# Nanobody variants against beta-lactamase HcpC

The target is beta-lactamase HcpC from Moraxella ovis.

Target sequence: MYYGGHGVRQDYAQATAWYRKAAEPGHADTQFNLGNMYNNGRGVRQDYAQAMAWYKKAYAQGHAKAAYNIGVFHYNGEGVRQNKSTAKEWFGKTCELGNQDGCDEYRKLNQQGY

Starting nanobody, numbered sequentially along the chain: QVQLVESGGGSVQAGGSLRLSCVASGDISSIRYMGWFRQAPGKEREGVAALNTDNGKTYYADSVKGRFTVSLDNAKNTVYLQMNSLKPEDTALYYCAADRLLSNNVLDPDEYSYWGQGTQVTVSA

Folding the sequences together gives this model.
């Protein structure tokens, strides 16, 4: 999704408002994109807890990349206390949803004894 | 944190070639994407080429397909951009970028958390 090449900060704030409205009906891709915006602080103040909350809503609707990004937050301790066993569980959920990156990360952590 | 250092920029005539390098250091174990972006004077920063560091899948802007090749040397934590058949419109400040999360558009600069300082490429007619 692209909202023009000039006035980028104004465009992001407007796009975030639109996503916030659309995400209230529970659309997975919109929820995932809101997660990304909170993670990066684009159009909103950066906030890992809000990013995680929106990713979890997207995951609840089968969004594999959202599950992966939750796993990364646990792996790095971003917005939550670091926990690689929890990260492995989220990468497993990612794999079950058909995303190969999740399968690969699950396998790596499993081999490390997590 | 992740540090990215670009090199290899310079001046060439149209039709020439350059190879850019970007060395990654720091907490790079969770990096999933690395890519090249560029910004010409008065224009928005745009994606040029990127790759998934785990499976090697590559992504290219239409304007560079067939001319540019992105590649990764895992042993040196270095991503390269081989630029062939250069045109004056390729003149720009080229940035290396990296990120740890999956996104819907790997060539969107707004999806990247880590950035280098840039290296200038100038292509004369």
């Amino acid at each position: 999704m692209y909202y023009g090449g000039h006035g980028v900060r104004q465009d992001y704030a407007q796009a975030t408002a639109w996503y916030r409205k659309a995400a209230e009906p529970g659309h997975a891709d919109t929820q995932f994109n809101l997660g990304n915006m909170y993670n990066n602080g684009r159009g909103v103040r950066q906030d890992y807890a809000q990013a995680m909350a929106w990713y979890k809503k997207a995951y609840a609707q089968g969004h594999a990349k959202a599950a992966y990004n939750i796993g990364v937050f646990h792996y790095n301790g971003e917005g939550v206390r670091q926990n690689k066993s929890t990260a492995k569980e989220w990468f497993g959920k990612t794999c079950e949803l058909g995303n190969q990156d999740g399968c690969d990360e699950y396998r790596k952590l499993n081999q490390q004894g997590y | 944190q992740v540090q990215l250092v670009e090199s290899g920029g310079g001046s060439v005539q149209a039709g020439g070639s350059l190879r850019l390098s970007c060395v990654a250091s720091g907490d790079i174990s969770s990096i999933r994407y690395m890519g090249w972006f560029r910004q010409a004077p008065g224009k928005e920063r745009e994606g040029v080429a990127a790759l998934n560091t785990d499976n090697g899948k590559t992504y290219y802007a239409d304007s560079v397909k067939g001319r540019f090749t992105v590649s990764l040397d895992n042993a040196k934590n270095t991503v390269y951009l081989q630029m062939n058949s250069l045109k004056p419109e390729d003149t720009a400040l080229y940035y290396c970028a990296a990120d740890r999360l999956l996104s819907n558009n790997v060539l969107d600069p707004d999806e990247y958390s880590y950035w280098g300082q840039g290296t200038q490429v100038t292509v004369s007619a």

All structures and binding outcomes here are computed, not measured.

## 1. p.Leu102Phe/p.Asp110Glu

In the binder's CDR3, Leu102 packs against the target's Lys65, Tyr68 and Asp101, and its backbone hydrogen-bonds to Asn69. Binder Asp110 engages the target's Tyr12, Asn40 and Arg42, the last by a salt bridge. What do an aromatic ring and a longer acid do here?

Prediction: The variant is far inferior by the score and has no reliable pose. Either mutation could be responsible. The starting design remains the incumbent.

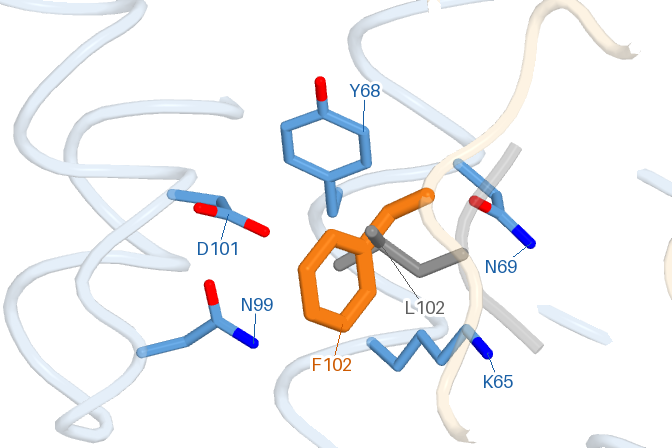
The p.Leu102Phe site with target Lys65, Tyr68, Asn69 and Asp101; in close-ups, the old side chain is gray, the new one orange and target residues blue. Only one of the repeated predictions is pictured each time, with dashes for its possible hydrogen bonds; some don't hold up in repeat predictions, and the text doesn't count them.

## 2. p.Asn55Ser/p.Leu102Val

Binder Asn55, in CDR2, only grazes the target's Asp101, while Leu102 lies against it. Can both side chains be shortened?

Prediction: The pair is predicted to be very harmful, and its placement is uncertain. Leu102 has more contacts to lose, making valine the likelier but unproven cause.

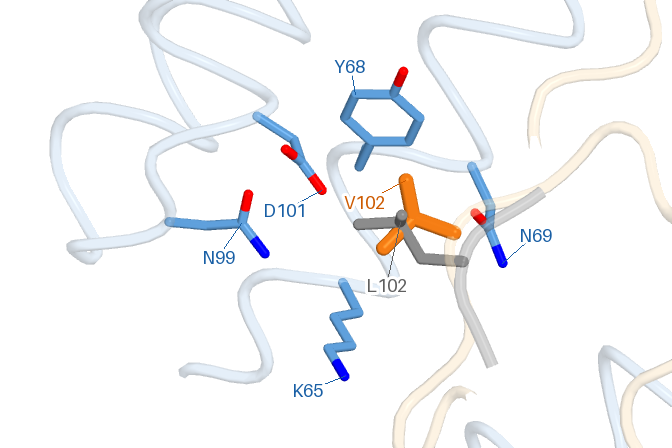
The p.Leu102Val site with target Lys65, Tyr68, Asn69 and Asp101.

## 3. p.Leu101Gly

Binder Leu101, in CDR3, rests on the target's Asn39, Asn69, Val72 and Phe73. What happens without its side chain?

Prediction: By the score, this variant is far inferior, with no dependable docking. Glycine probably leaves the hydrophobic patch at Val72 and Phe73 uncovered and loosens the loop.

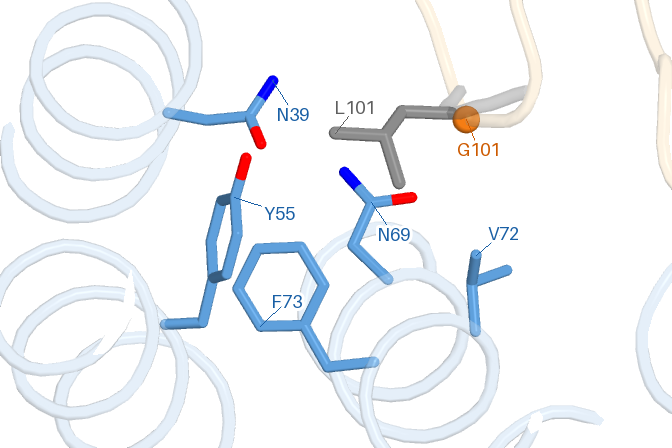
The p.Leu101Gly variant laid onto the earlier pose, with target Asn39, Asn69, Val72 and Phe73.

## 4. p.Leu102Ile

Can an isomer replace binder Leu102 against the target's Lys65, Tyr68 and Asp101?

Prediction: Isoleucine is predicted to be harmful, and the pose is unresolved. Size and hydrophobicity are preserved, so shape is the likely problem: branching next to the backbone may disturb the hydrogen bond to target Asn69.

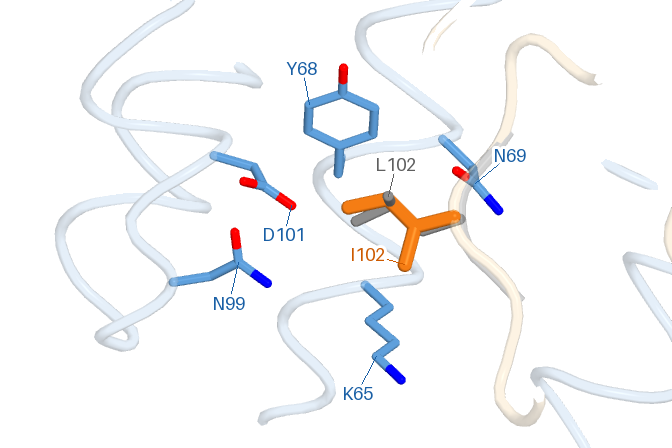
The p.Leu102Ile site with target Lys65, Tyr68, Asn69 and Asp101.

## 5. p.Leu102Tyr

Binder Leu102 touches both aromatic and charged target residues: Tyr68, Lys65 and Asp101. Does a ring with a hydroxyl suit them?

Prediction: Tyrosine is far inferior by the score and yields no trustworthy complex. A broad, rigid ring may not fit this space.

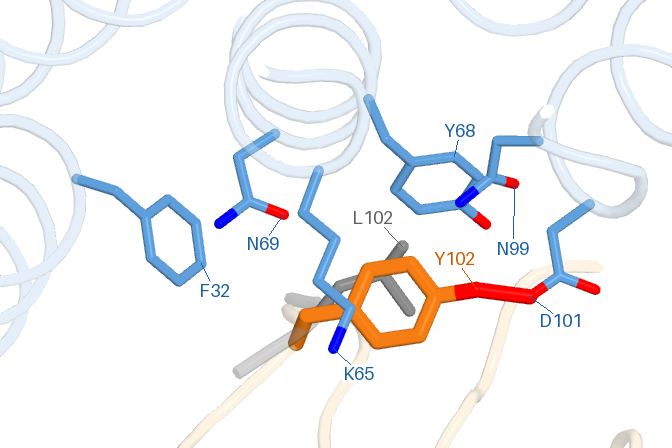
The p.Leu102Tyr site with target Phe32, Lys65, Tyr68 and Asp101.

## 6. p.Asp54Tyr/p.Arg100Asn

Binder Asp54, in CDR2, forms a salt bridge with the target's Lys108 but sits near its acidic Asp101, Asp104 and Glu105. Binder Arg100, in CDR3, hydrogen-bonds to target Asn39, packs on Val72 and pairs with Glu78. What follows from removing both charges?

Prediction: The variant is inferior by the score. Tyr54 lies against target Asp104 and Lys108, hydrogen-bonding to the lysine, while Asn100 keeps only the Val72 contact. Losing two salt bridges may outweigh the relief from repulsion, though the two effects cannot be separated.

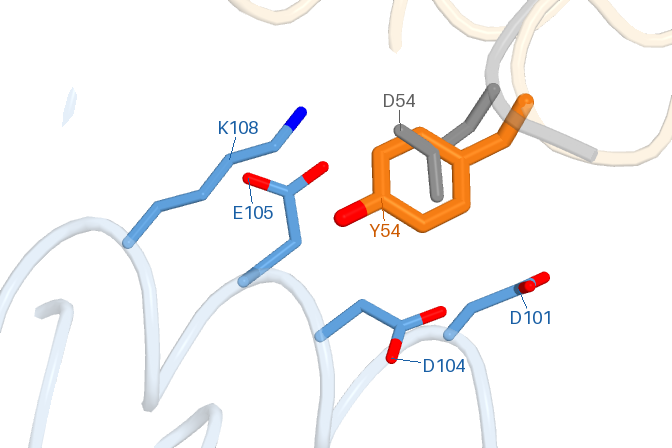
The p.Asp54Tyr site with target Asp101, Asp104, Glu105 and Lys108.

## 7. p.Ser103Tyr

Binder Ser103, in CDR3, hydrogen-bonds to the target's Lys65 through its backbone. Is there room for a large side chain?

Prediction: The mutation is predicted to be strongly harmful, leaving no convincing pose. Tyrosine could in principle keep a backbone bond, so crowding is a plausible explanation.

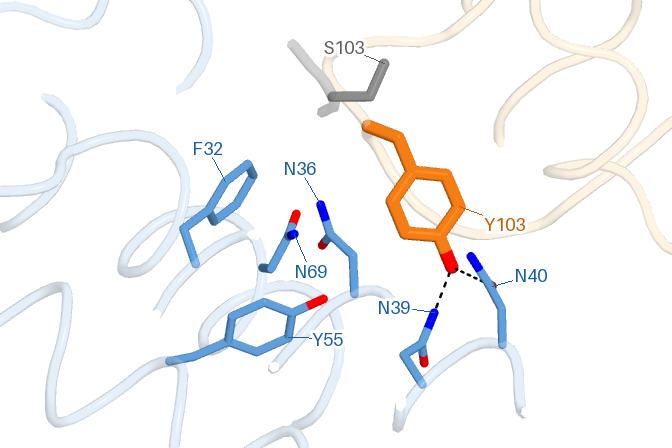
The p.Ser103Tyr site with target Phe32, Asn36, Asn39 and Asn40.

## 8. p.Leu101Asn

Binder Leu101 touches the target's Asn39 and Asn69 as well as Val72 and Phe73. Can a polar residue of similar size serve?

Prediction: Asparagine is far inferior by the score, and the binder's position is uncertain. Burying an amide against valine and phenylalanine probably costs more than any hydrogen bond returns.

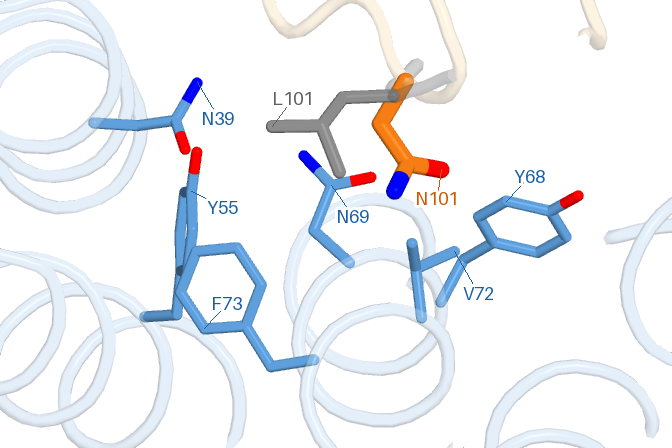
The p.Leu101Asn variant laid onto the earlier pose, with target Asn39, Asn69, Val72 and Phe73.

## 9. p.Leu101Val/p.Leu102Val

The binder's two leucines cover target residues from Lys65 and Tyr68 to Val72 and Phe73. Are smaller hydrophobic residues enough?

Prediction: The double mutation is predicted to be very harmful, with no settled pose. Shorter reach and branching near the backbone could matter at either position.

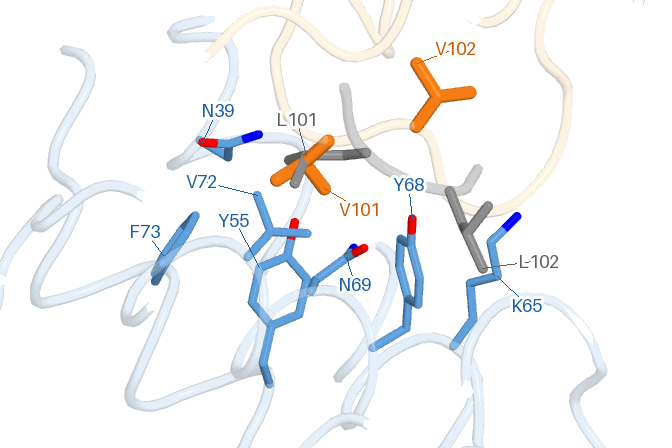
The p.Leu101Val/p.Leu102Val sites with target Lys65, Tyr68, Val72 and Phe73.

## 10. p.Arg100Gln/p.Leu101Thr

Binder Arg100 pairs with the target's Glu78, and both it and Leu101 touch target Asn39 and Val72. How do two neutral polar residues fare?

Prediction: The score places this variant far below the incumbent, and no reliable complex emerges. Glutamine cannot form the salt bridge and threonine offers less hydrophobic surface; either loss may be to blame.

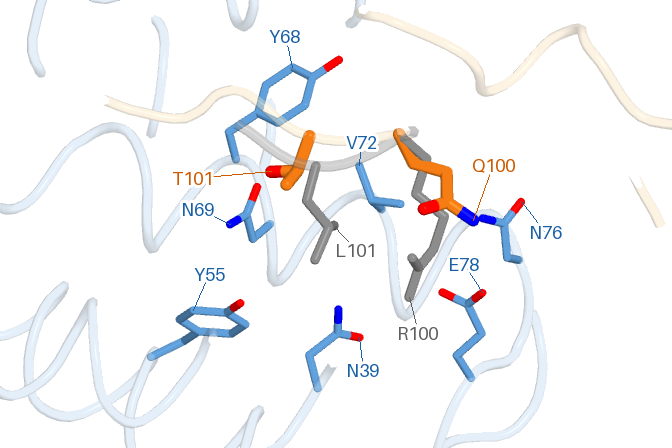
The p.Arg100Gln/p.Leu101Thr variant laid onto the earlier pose, with target Asn39, Val72 and Glu78.

## 11. p.Asp99Met

Binder Asp99, in CDR3, makes no lasting contact with the target. Does swapping its charge for a hydrophobic chain matter?

Prediction: This variant is far superior by the score and becomes the incumbent. Met99 has no steady target contact either, but binder Leu102 gains a backbone hydrogen bond to target Asn36, and binder Asn104 gains a hydrogen bond to target Asp29. Binder Arg100 loses its packing on target Val72, and binder Ser103 its bond to target Lys65. The effect seems indirect, perhaps through the shape of the loop.

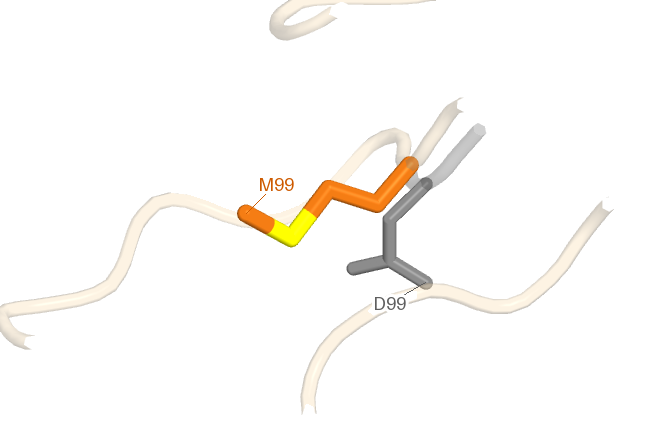
The p.Asp99Met site, with no target residue close enough to be drawn.

## 12. p.Ser30Asn/p.Asp54Asn

Binder Ser30, in CDR1, just brushes the target's Tyr75. Binder Asp54 now rests on target Asp104, close to the like charges of that residue and Asp101. What do two amides change?

Prediction: The pair is predicted to be helpful and joins Met99 in the new incumbent. Asn30 packs on target Tyr75, and Asn54 hydrogen-bonds to target Asp101 and Asp104, although binder Leu102 loses contact with Asp101. Turning repulsion into hydrogen bonding is a plausible gain, but neither mutation is isolated.

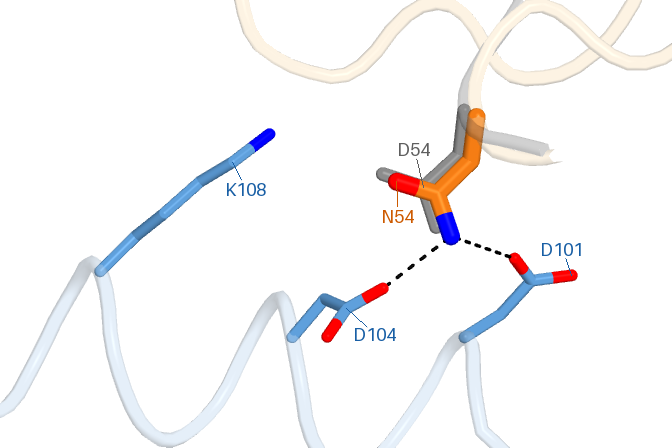
The p.Asp54Asn site with target Asp101, Asp104 and Lys108.

## 13. p.Asn55Ser/p.Leu102Met

Binder Asn55 now has no stable target contact. Binder Leu102 lies against the target's Lys65 and Tyr68, its backbone bonded to Asn36 and Asn69. How do a smaller residue at 55 and an unbranched one at 102 perform?

Prediction: The variant is superior by the score, and both mutations pass into the incumbent. Met102 keeps leucine's contacts and also reaches target Asn99 and Asp101, while Ser55 grazes Asp101. Methionine's flexibility may let it fit where rings and β-branched residues apparently do not, though Ser55 and the changed background could contribute.

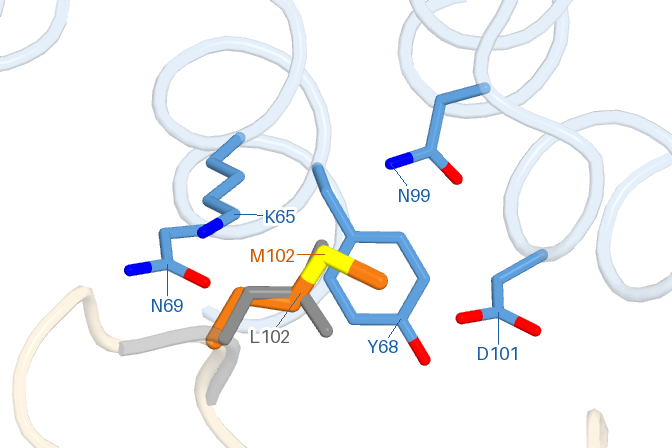
The p.Leu102Met site with target Lys65, Tyr68, Asn99 and Asp101.

## 14. p.Ser55Met/p.Ser103Met

Binder Ser55 lightly touches the target's Asp101, and Ser103 skims target Phe32, Asn36 and Lys65. Can longer side chains use these spaces?

Prediction: Together they are predicted to be very harmful. Met55 packs on target Gln100 and Asp101, but Met103 only brushes Lys65. Binder Met102 loses its bond to target Asn36, and binder Asn104 its bonds to target Asp29 and Lys65. Bulk at 103 may displace the loop, consistent with the tyrosine result, but Met55 could share the blame.

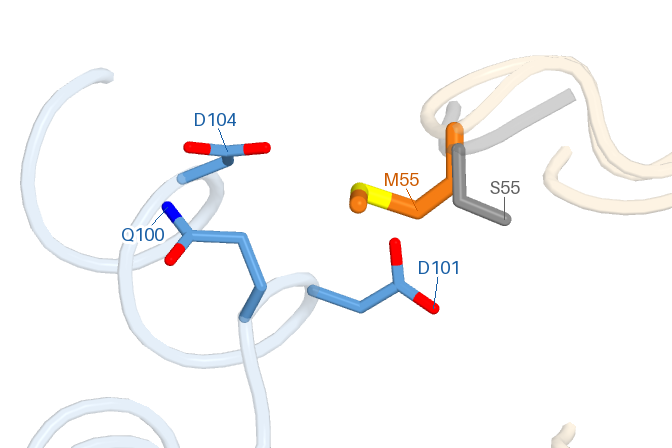
The p.Ser55Met site with target Gln100, Asp101 and Asp104.

## 15. p.Arg32Trp/p.Asn104Arg

Binder Arg32, in CDR1, hydrogen-bonds to the target's Tyr68, packs on Asp101 and pairs with Glu105, though it lies near the like-charged Lys108. Binder Asn104, in CDR3, hydrogen-bonds to target Asp29, Asn33 and Lys65 and rests on Phe32. What happens when both grow?

Prediction: The result is far inferior by the score, and the binder shifts. Trp32 packs on target Tyr68, Val72, Tyr75, Phe91 and Glu105, while Arg104 has only Phe32 and a backbone bond to Lys65. Binder Asn30 and Tyr33 gain hydrogen bonds, but binder Asn52 and Asn54 lose theirs to target Asp101. The added packing apparently cannot replace the original polar network.

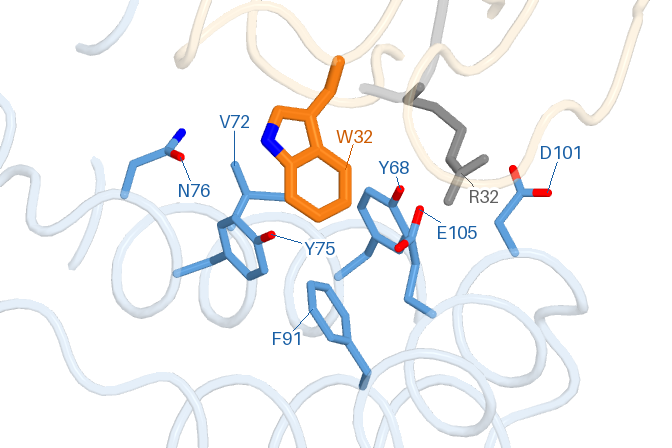
The p.Arg32Trp site with target Tyr68, Val72, Tyr75, Phe91 and Glu105.

## 16. p.Asn30Val/p.Asn54Leu

Binder Asn30 rests on the target's Tyr75, and Asn54 hydrogen-bonds to target Asp101 and Asp104. Can hydrophobic residues take over?

Prediction: This exchange is predicted to be strongly harmful. Val30 still meets Tyr75, while Leu54 lies against target Asp104 and Glu105 without hydrogen bonds. Binder Arg100 gains a salt bridge to target Glu78, but binder Asn104, Asp108 and Asp110 lose polar contacts. Leucine probably suits the acidic patch poorly, although valine's share is unknown.

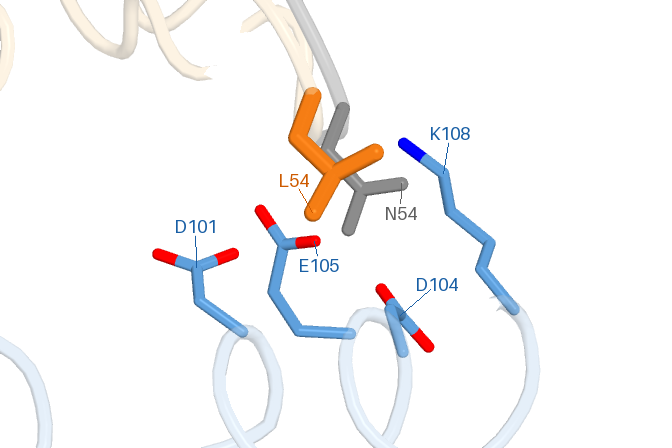
The p.Asn54Leu site with target Asp101, Asp104, Glu105 and Lys108.

## 17. p.Ser55Phe/p.Glu111Thr

Binder Ser55 sits at the edge of the target's Asp101. Binder Glu111, in CDR3, hydrogen-bonds to target Asn36 and Asn40 and forms a salt bridge with Arg42. What do a ring and a short, neutral residue bring?

Prediction: By the score, the variant is far inferior to the incumbent. Phe55 packs on target Gln100, Asp101 and Asp104, and binder Ser103 regains its backbone bond to target Lys65. Thr111 has only a backbone bond to target Asn40. The lost salt bridge and the ring against acidic residues are both plausible costs.

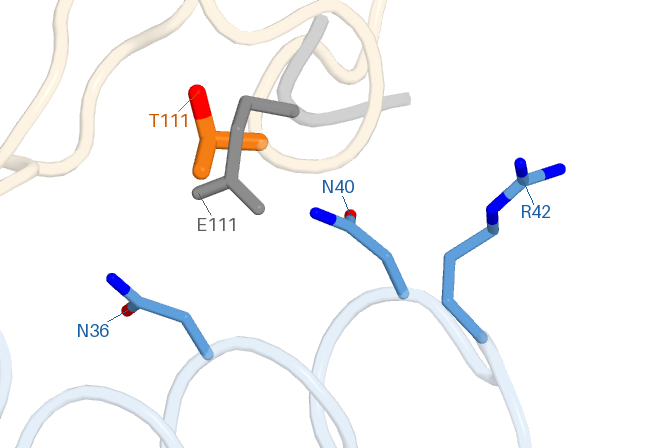
The p.Glu111Thr site with target Asn36, Asn40 and Arg42.

## What the predictions favor

The best design is variant 13, carrying p.Ser30Asn/p.Asp54Asn/p.Asn55Ser/p.Asp99Met/p.Leu102Met. It is far superior to the start by the score, and its interface is modelled with confidence.

Final sequence: QVQLVESGGGSVQAGGSLRLSCVASGDISNIRYMGWFRQAPGKEREGVAALNTNSGKTYYADSVKGRFTVSLDNAKNTVYLQMNSLKPEDTALYYCAAMRLMSNNVLDPDEYSYWGQGTQVTVSA

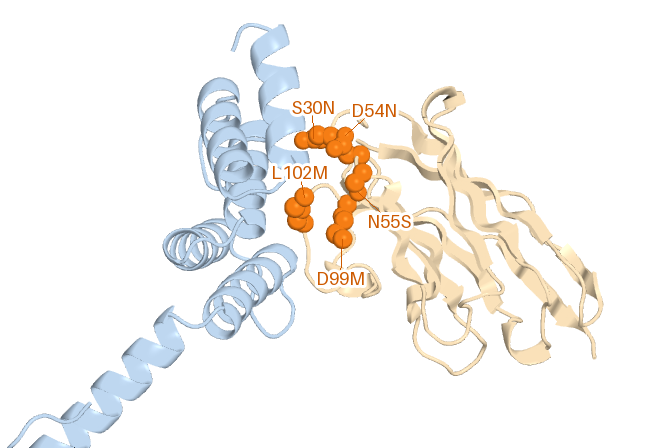
The whole final complex, with the target pale blue, the binder pale orange and side chains that differ from the start as orange spheres.

At the center, the predictions favor binder Leu101 on the target's Val72 and Phe73. Beside it they favor a flexible hydrophobic residue, methionine or leucine, at binder position 102, lying against target Lys65 and Tyr68 with its backbone bonded to Asn36 and Asn69. Methionine at binder position 99 supplies the only gain traced to a single mutation, apparently from outside the interface.

Around this core, the favored residues are polar, though the evidence comes from paired mutations. The target's Asp101, Asp104 and Glu105 are met by hydrogen-bond donors at binder Asn52 and Asn54 and by the positive charge of Arg32. Binder Asn104 bonds to target Asp29, Asn33 and Lys65, and binder Asn30 rests on target Tyr75. The acidic binder residues Asp108, Asp110 and Glu111 gather at target Arg42.

The predictions argue against smaller or polar residues at binder position 101, rings or β-branching at 102, and bulk at 103. More tentatively, they disfavor large hydrophobic residues at 54 and 55, and giving up salt bridges or hydrogen bonds for extra packing.